User: A phenylalanine on a helix of the target, an antitoxin SocA-like Panacea domain-containing protein, sits among the loops of an antibody Fv.

The target is: MKQKERLKWFCNEILRRKLSLDDFDDKLIIQKAVYIAQKLGMDFNYNFGWHVRGVYSSALTVDIYEINDQDLEYSPSPKEREIAEKLLTIRNVFGHISRTFELISTVMYAREDRGMKDSEITEFVKIVKPWFSEKEIERAIQESYKLN

The starting Fv is: VH: EVQLQESGPSLVKPSQTLSLTCSVTGDSITRGAWSWIRKFPGNKLEYMGYIYYDGVTVYHPSLKSRISITRDTSKNQHYLQLSSVTTEDTATYYCANLNRAYWGEGTLVTVSA VL: DIVLTQSPATLSVTPGDSVSLSCRASQSDGIVIHWYQQKSHESPRLLIKYRSKRHSGIPSRFSGSGSGTDFTLSINSVETEDFGMYFCQQDLDFQYTFGGGTKLEIK

Predicted starting complex, target first:
């Protein structure tokens, strides 16, 4: 099974169109979506760190640039399709795909990678991403539990 | 056709705030990230920062205490403010969308007493 | 912060020469390098994106290569219109940094 074929399928599935390297939104969305998918069990084997816009993997960026102009075919497994459908269900909860996945991935990072409890997550996100309201953060915590 | 045009004062006194406008036609600033870059007299480029469609800004660390990038989506404009300028801030200032390879023509701002 | 070190600072050549411009990054993991040209009194012009992909309309005499920390812009048979500044630029984690530049000038 080729990881790059799966990655291209996943990018197009989540965006509901072809990924564009000229689109800042697309690149931001895919970074967050792949992080979330890995936490849900779709292992692309990317290592994510905490960077200026939250979770980020430089290896993922390299792969996106490499595959963008290739015609790649992929047949997803039932599990992979299920994970993609979960992301598609929530993708617009906060009115924009990038806003939704940025907040959800931040909540999951705080819980999964930093070991924070829900009250600690709210305070963390208020400090590091003050453009999110407390109500949005609390909703994102709820939505992140629903994904499992 | 997308066009970016910088406007503002060409001369600013030390300690004042440098204020520039980027007017965008042919594309909406409610999509993607919109940047400011400057070129110093010695031909060095410095990335200053961007504003994303949601109003979130990311700034170069060396400028973080002095820089503000804002926008007015109804006018399709974004703005640079750089406070407490010195003669070392003399540069040609560009607005840009780097992902789309859009650049303004640039505007020279001289900081002089 | 990623630091991009370009060398040489100035390169003096005769039209028809072939040249290589160097950009070294302070970090190697997954860095994306783009190359820009800036002529006097003009805005920067994207030449090469993602190490080696020529931007639309860029002549084939321009090519990019490299991996890890070391990246190269090559100009095969320099033309008089090619003189000016050349910058590498990194695109990591939605942050952008320019190198110090190489001035390509006529000998």
């Amino acid at each position: 099974m080729k990881q790059k074929e799966r990655l291209k399928w996943f990018c197009n599935e989540i965006l509901r169109r072809k990924l564009s390297l000229d689109d800042f939104d697309d690149k931001l969305i895919i970074q967050k979506a792949v992080y979330i998918a890995q936490k849900l069990g779709m292992d692309f084997n990317y290592n994510f760190g905490w960077h200026v816009r939250g979770v980020y993997s430089s290896a993922l960026t390299v792969d996106i640039y490499e595959i963008n102009d290739q015609d790649l075919e992929y047949s997803p497994s039932p599990k992979e399709r299920e994970i993609a459908e979960k992301l598609l269900t929530i993708r617009n909860v906060f009115g924009h795909i990038s806003r939704t996945f940025e907040l959800i991935s931040t909540v999951m990072y705080a819980r999964e990678d930093r070991g924070m409890k829900d009250s600690e997550i709210t305070e963390f996100v208020k400090i590091v991403k003050p453009w999110f309201s407390e109500k949005e953060i609390e909703r994102a915590i709820q939505e992140s539990y629903k994904l499992n | 056709e997308v066009q970016l045009q910088e406007s503002g004062p060409s001369l600013v006194k030390p300690s004042q705030t440098l204020s520039l406008t980027c007017s965008v036609t042919g594309d909406s600033i409610t999509r993607g990230a919109w940047s400011w870059i400057r070129k110093f007299p010695g031909n060095k480029l410095e990335y200053m920062g961007y504003i994303y469609y949601d109003g979130v800004t990311v700034y170069h660390p060396s400028l973080k205490s002095r820089i503000s990038i804002t926008r007015d989506t109804s006018k399709n404009q974004h703005y640079l403010q750089l406070s407490s300028v010195t003669t070392e801030d003399t540069a040609t200032y560009y607005c840009a969308n780097l992902n789309r390879a859009y650049w303004g023509e640039g505007t020279l701002v001289t900081v002089s007493a | 912060d990623i630091v991009l070190t370009q060398s040489p600072a100035t390169l003096s050549v005769t039209p028809g020469d072939s040249v290589s411009l160097s950009c070294r990054a302070s970090q190697s993991d997954g860095i994306v390098i783009h190359w820009y040209q800036q002529k006097s009194h003009e805005s920067p012009r994207l030449l090469i994106k993602y190490r080696s992909k020529r931007h639309s309309g860029i002549p084939s005499r321009f090519s990019g290569s490299g991996s890890g920390t070391d990246f190269t812009l090559s100009i095969n048979s320099v033309e008089t219109e090619d003189f000016g500044m050349y910058f590498c630029q990194q695109d990591l984690d939605f942050q952008y940094t320019f190198g110090g530049g190489t001035k390509l000038e006529i000998k």

How do they meet?

Reply: All structures and outcomes here are computed predictions, not measurements. Numbering is sequential along each chain; binder residues carry HC (heavy chain) or LC (light chain), and the rest are the target's.

That phenylalanine, Phe24, touches HC Ala33, HC Tyr50, HC Tyr52, HC Asn99 and LC Phe94, with Asp22, Asp25 and Arg53 nearby. The LC also reaches His51, Tyr56 and Tyr65. Each step is compared with the incumbent, the best design so far.

User: Explain what LC G30V does to binding.

Reply: It leaves predicted binding about unchanged, so the incumbent stays. In CDR-L1, glycine only grazes Ser58 and Val62, whereas valine rests against Val62. Small losses elsewhere may offset that hydrophobic contact.

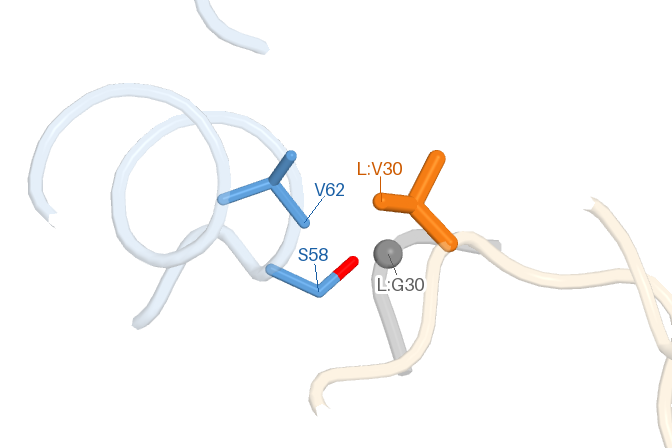
LC G30V beside Ser58 and Val62, with the old side chain gray, the new one orange and target residues blue. Dashes in these pictures mark polar contacts in a single prediction; some don't hold up in repeat predictions, and the text doesn't count them.

User: Briefly: HC Y53K + LC H34I + LC D93Q and binding?

Reply: No clear predicted effect, so none is kept. HC Lys53 trades tyrosine's hydrogen bonds to His96 and Ser98 for a salt bridge with Asp25. LC Ile34 loses Tyr65, and LC Gln93 keeps His51 and Tyr56 but drops backbone hydrogen bonds. Gains and losses may cancel.

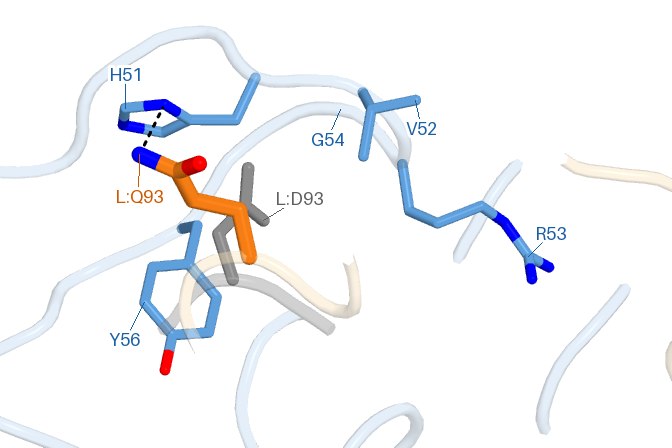
LC D93Q with target residues His51, Val52, Arg53 and Tyr56.

User: How is the thermodynamic favourability of binding affected by HC T30R + HC T57F + LC L92Y?

Reply: It is predicted to go up, and all three enter the incumbent. In CDR-L3, LC Tyr92 spreads across His51, Tyr56 and Ser58, where leucine reaches only Tyr56. HC Phe57 meets Val52, which threonine does not. Position 30 of the HC has no lasting contact either way, though neighbouring HC Arg31 now pairs with Asp23. Broader aromatic packing plausibly helps, but no replacement is isolated.

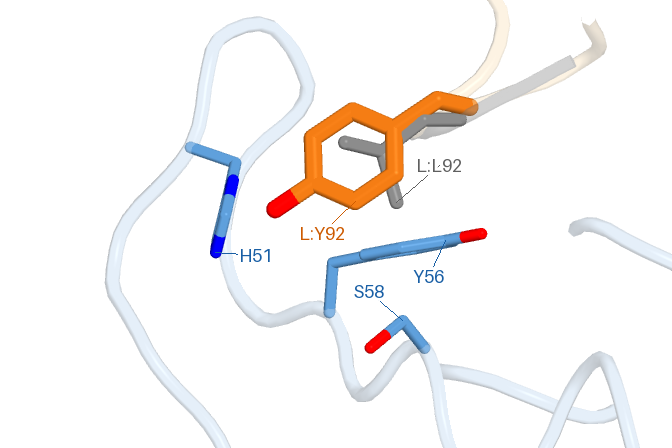
LC L92Y with target residues His51, Tyr56 and Ser58.

User: Does HC Y52H improve binding to the target?

Reply: Yes, by prediction, and it is carried forward. This CDR-H2 histidine gives up tyrosine's contacts with Leu28 and Ser98, keeps Phe24, and hydrogen-bonds to both Asp25 and Arg53. HC Tyr50 also bonds to Arg53, while HC Asp54 loses its salt bridge there and its closeness to the like-charged Glu102. A compact ring that can donate and accept hydrogen bonds seems to suit a spot between opposite charges.

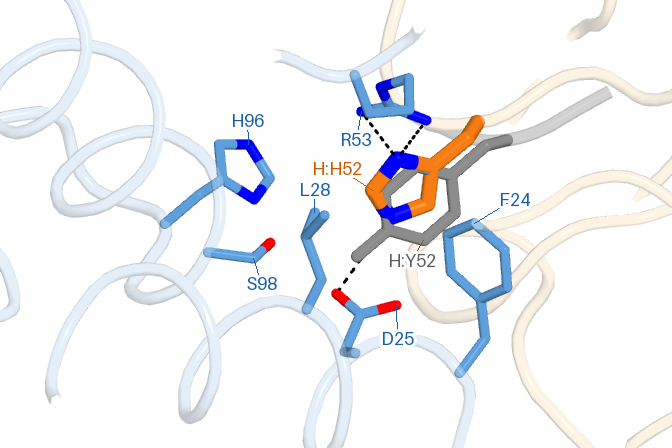
HC Y52H with target residues including Phe24, Asp25 and Arg53.

User: Is HC R100Y + LC H34F + LC Y96R expected to be affinity-enhancing or affinity-reducing?

Reply: Expected to be reducing, so the incumbent stands. HC Tyr100 keeps arginine's contact with Asp22 and adds a hydrogen bond to Asp23. The LC positions only brush Tyr65 and Phe24, respectively, before and after. Lost hydrogen bonds to His51 and the Tyr65 backbone may matter, but the blame cannot be assigned.

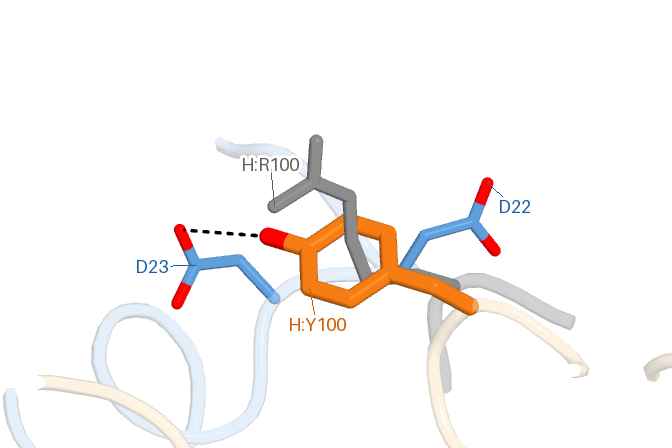
HC R100Y with target residues Asp22 and Asp23.

User: True or false: HC A33V would boost affinity for the target.

Reply: False; predicted affinity goes down, and alanine stays. Both side chains lie against Phe24 from CDR-H1, but with valine, HC His52 no longer packs against Asp25. The branched side chain may crowd a snug site, despite contacts gained elsewhere.

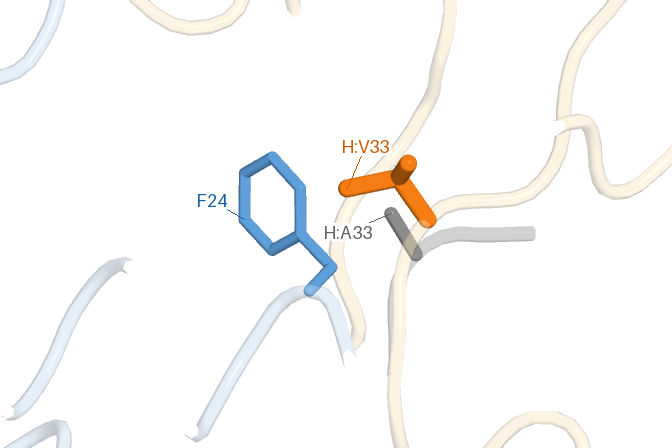
HC A33V beside the target's Phe24.

User: Explain what HC R31S does to binding.

Reply: Modelled binding stays about level, and arginine is retained. Serine forfeits salt bridges to Asp23 and Asp26 and hardly reaches Asp25. However, it removes a positive charge near Arg17, and HC Arg100 takes over Asp23, which may compensate.

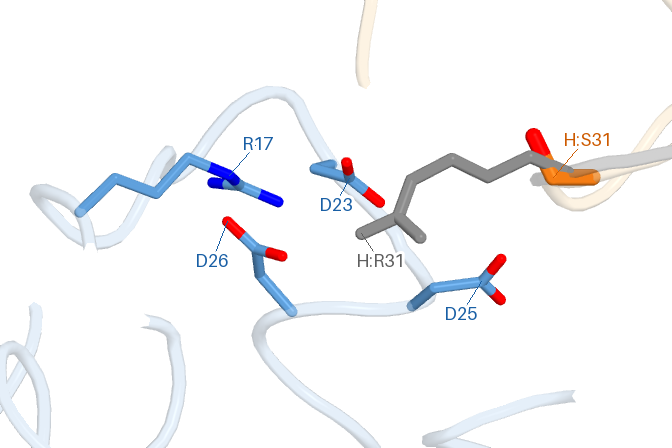
HC R31S with target residues Arg17, Asp23, Asp25 and Asp26.

User: Briefly: HC H52E + LC D93T and binding?

Reply: The pair is predicted to impair it and is dropped. HC Glu52 forms a salt bridge with Arg53, but loses histidine's bond to Asp25 and puts negative charge near Asp25 and Glu102. LC Thr93 still touches His51 and Tyr56 without aspartate's hydrogen bonds. Repulsion is a likely cause, though the two effects are not separated.

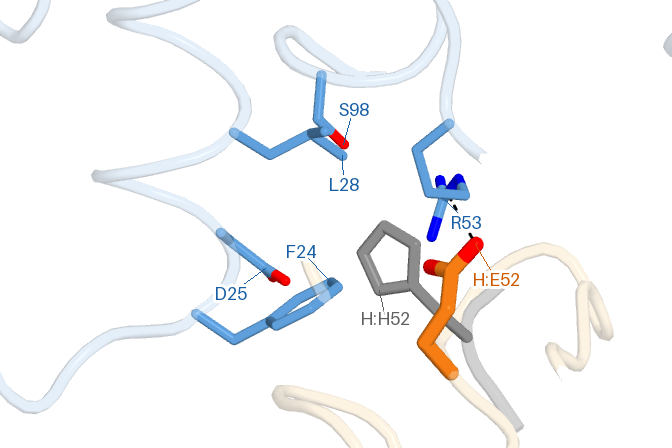
HC H52E with target residues including Phe24, Asp25 and Arg53.

User: How does HC Y50T + LC D93N affect the favourability of binding?

Reply: It goes down in the prediction, so neither is kept. HC Tyr50 lies against Phe24 and hydrogen-bonds to Arg53; the shorter threonine does neither. LC Asn93 keeps its packing but loses the bond to His51.

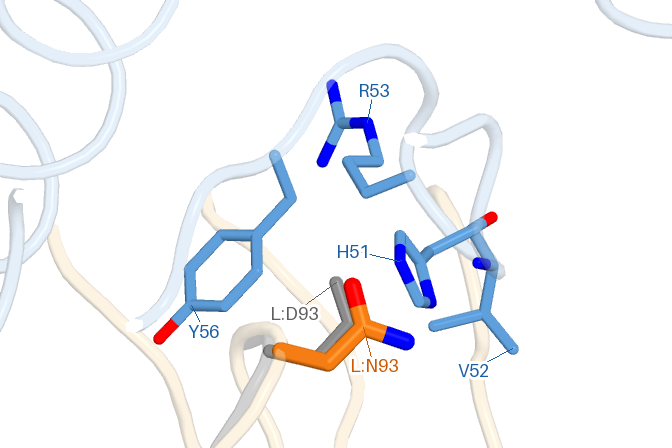
LC D93N with target residues His51, Val52, Arg53 and Tyr56.

User: Does HC Y50E + LC D93N improve binding?

Reply: No, predicted binding is worse, and the incumbent holds. HC Glu50 scarcely reaches Phe24 and makes no salt bridge to Arg53, while LC Asn93 retains only Tyr56. Both HC Tyr50 substitutions suggest that its ring matters, but they share the LC replacement, which could also be responsible.

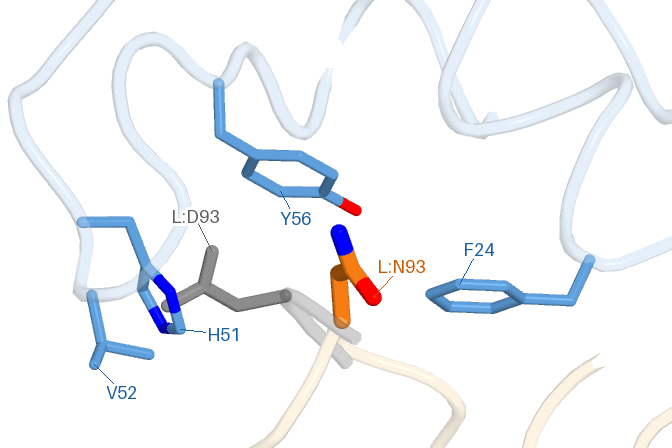
LC D93N with target residues Phe24, His51, Val52 and Tyr56.

User: Is HC R100Q + LC D93A expected to enhance or reduce affinity?

Reply: Expected to enhance it, and both join the incumbent. In CDR-H3, HC Gln100 keeps arginine's contact with Asp22 and adds a hydrogen bond to its backbone. LC Ala93 rests on His51 and Tyr56 without aspartate's hydrogen bonds. Those bonds therefore look dispensable, weakening the case that losing them explains earlier setbacks. Shedding a partly buried charge may help, but either replacement could supply the gain.

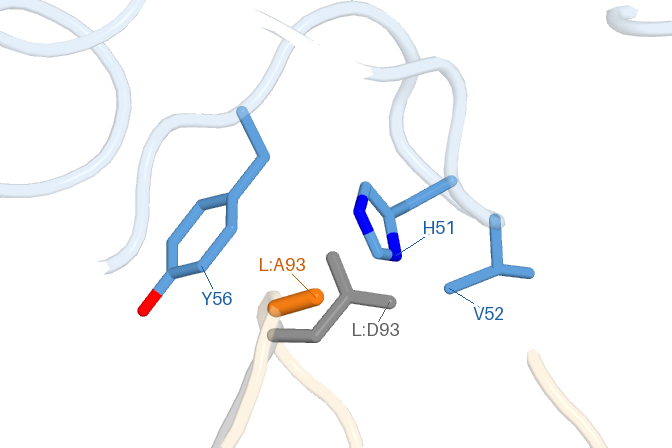
LC D93A with target residues His51, Val52 and Tyr56.

User: True or false: HC R30Y + HC Y53T + LC F94V would boost affinity.

Reply: False; computed affinity falls, and none is adopted. HC Tyr30 gains a hydrogen bond to His96, which arginine only skims. But HC Thr53 touches just His96, abandoning tyrosine's bonds to Ser98, Arg99 and Glu102. LC Val94 keeps Phe24, Leu28 and Arg53 while losing phenylalanine's reach to Lys27, Gln31 and Tyr56. Shrinking two well-engaged rings probably outweighs the gain.

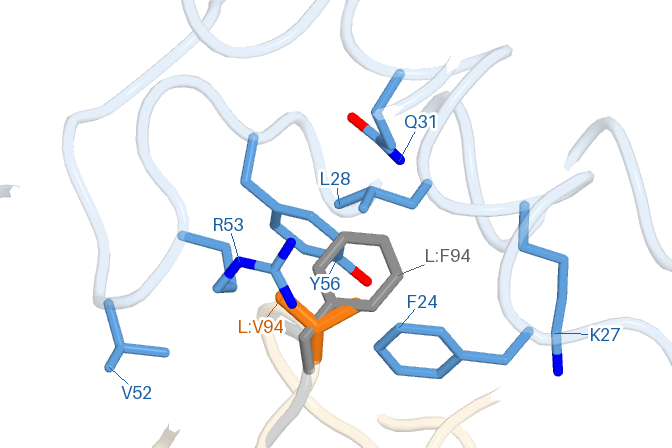
LC F94V with target residues including Phe24, Lys27, Leu28, Gln31 and Tyr56.

User: Explain what HC Q100N does to binding.

Reply: It leaves predicted binding essentially unchanged, and glutamine stays. The shorter asparagine loses the backbone hydrogen bond and only just reaches Asp22, suggesting that this bond contributes little.

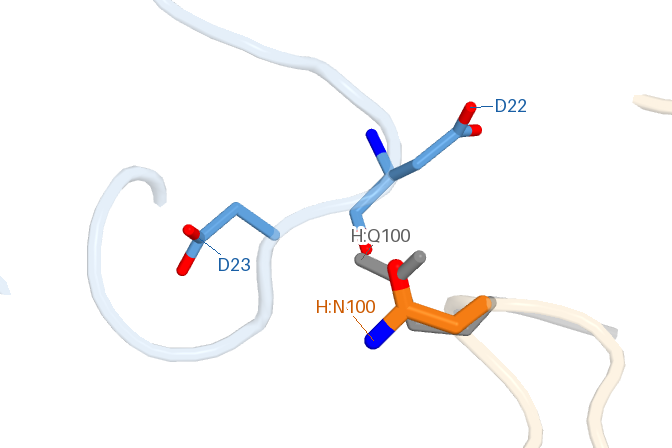
HC Q100N with target residues Asp22 and Asp23.

User: Briefly: LC Y50D and binding?

Reply: It is predicted to impair it severely, so tyrosine stays. In CDR-L2, LC Tyr50 lies against Tyr65. With aspartate, no reliable bound arrangement emerges, so new contacts cannot be described. Swapping a ring for a small charged group plausibly removes an anchor.

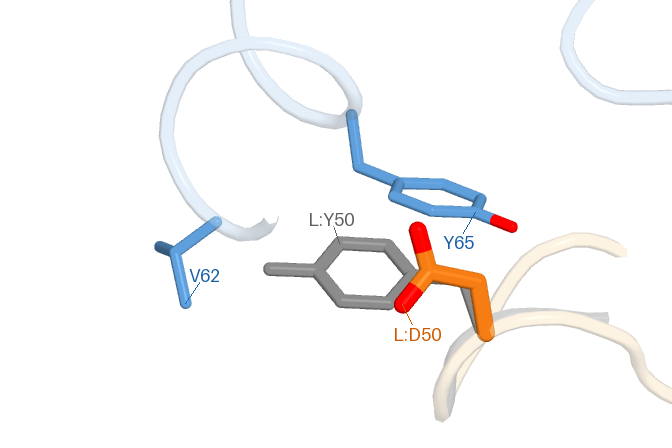
LC Y50D, overlaid on the incumbent's pose, with target residues Val62 and Tyr65.

User: Which design comes out best, and what does this target want?

Reply: The best carries HC T30R + HC Y52H + HC T57F + HC R100Q + LC L92Y + LC D93A. It is predicted to bind far better than the start, with a confidently modelled interface.

Its sequence is: VH: EVQLQESGPSLVKPSQTLSLTCSVTGDSIRRGAWSWIRKFPGNKLEYMGYIHYDGVFVYHPSLKSRISITRDTSKNQHYLQLSSVTTEDTATYYCANLNQAYWGEGTLVTVSA VL: DIVLTQSPATLSVTPGDSVSLSCRASQSDGIVIHWYQQKSHESPRLLIKYRSKRHSGIPSRFSGSGSGTDFTLSINSVETEDFGMYFCQQDYAFQYTFGGGTKLEIK

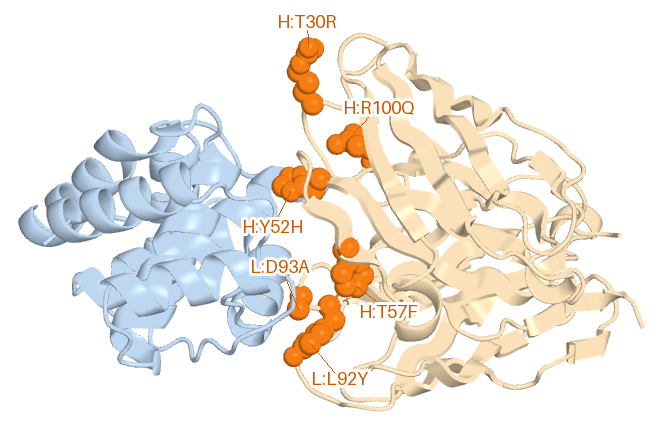
The final complex, target pale blue and binder pale orange, with side chains that differ from the start as orange spheres.

The predictions favor a close fit around Phe24: small alanine at HC 33 and, on evidence from combined replacements, aromatic rings at HC 50 and LC 94. They favor histidine at HC 52, between Asp25 and Arg53, and tyrosine at LC 50, against Tyr65.

More tentatively, they favor tyrosine at LC 92 and alanine at LC 93 against His51 and Tyr56, tyrosine at HC 53 near Ser98, and a neutral amide at HC 100 beside Asp22. HC 31 and LC 30 appear tolerant.

They argue against extra bulk at HC 33, an acid at HC 52, trimming the rings that cover Phe24 and, most sharply, aspartate at LC 50.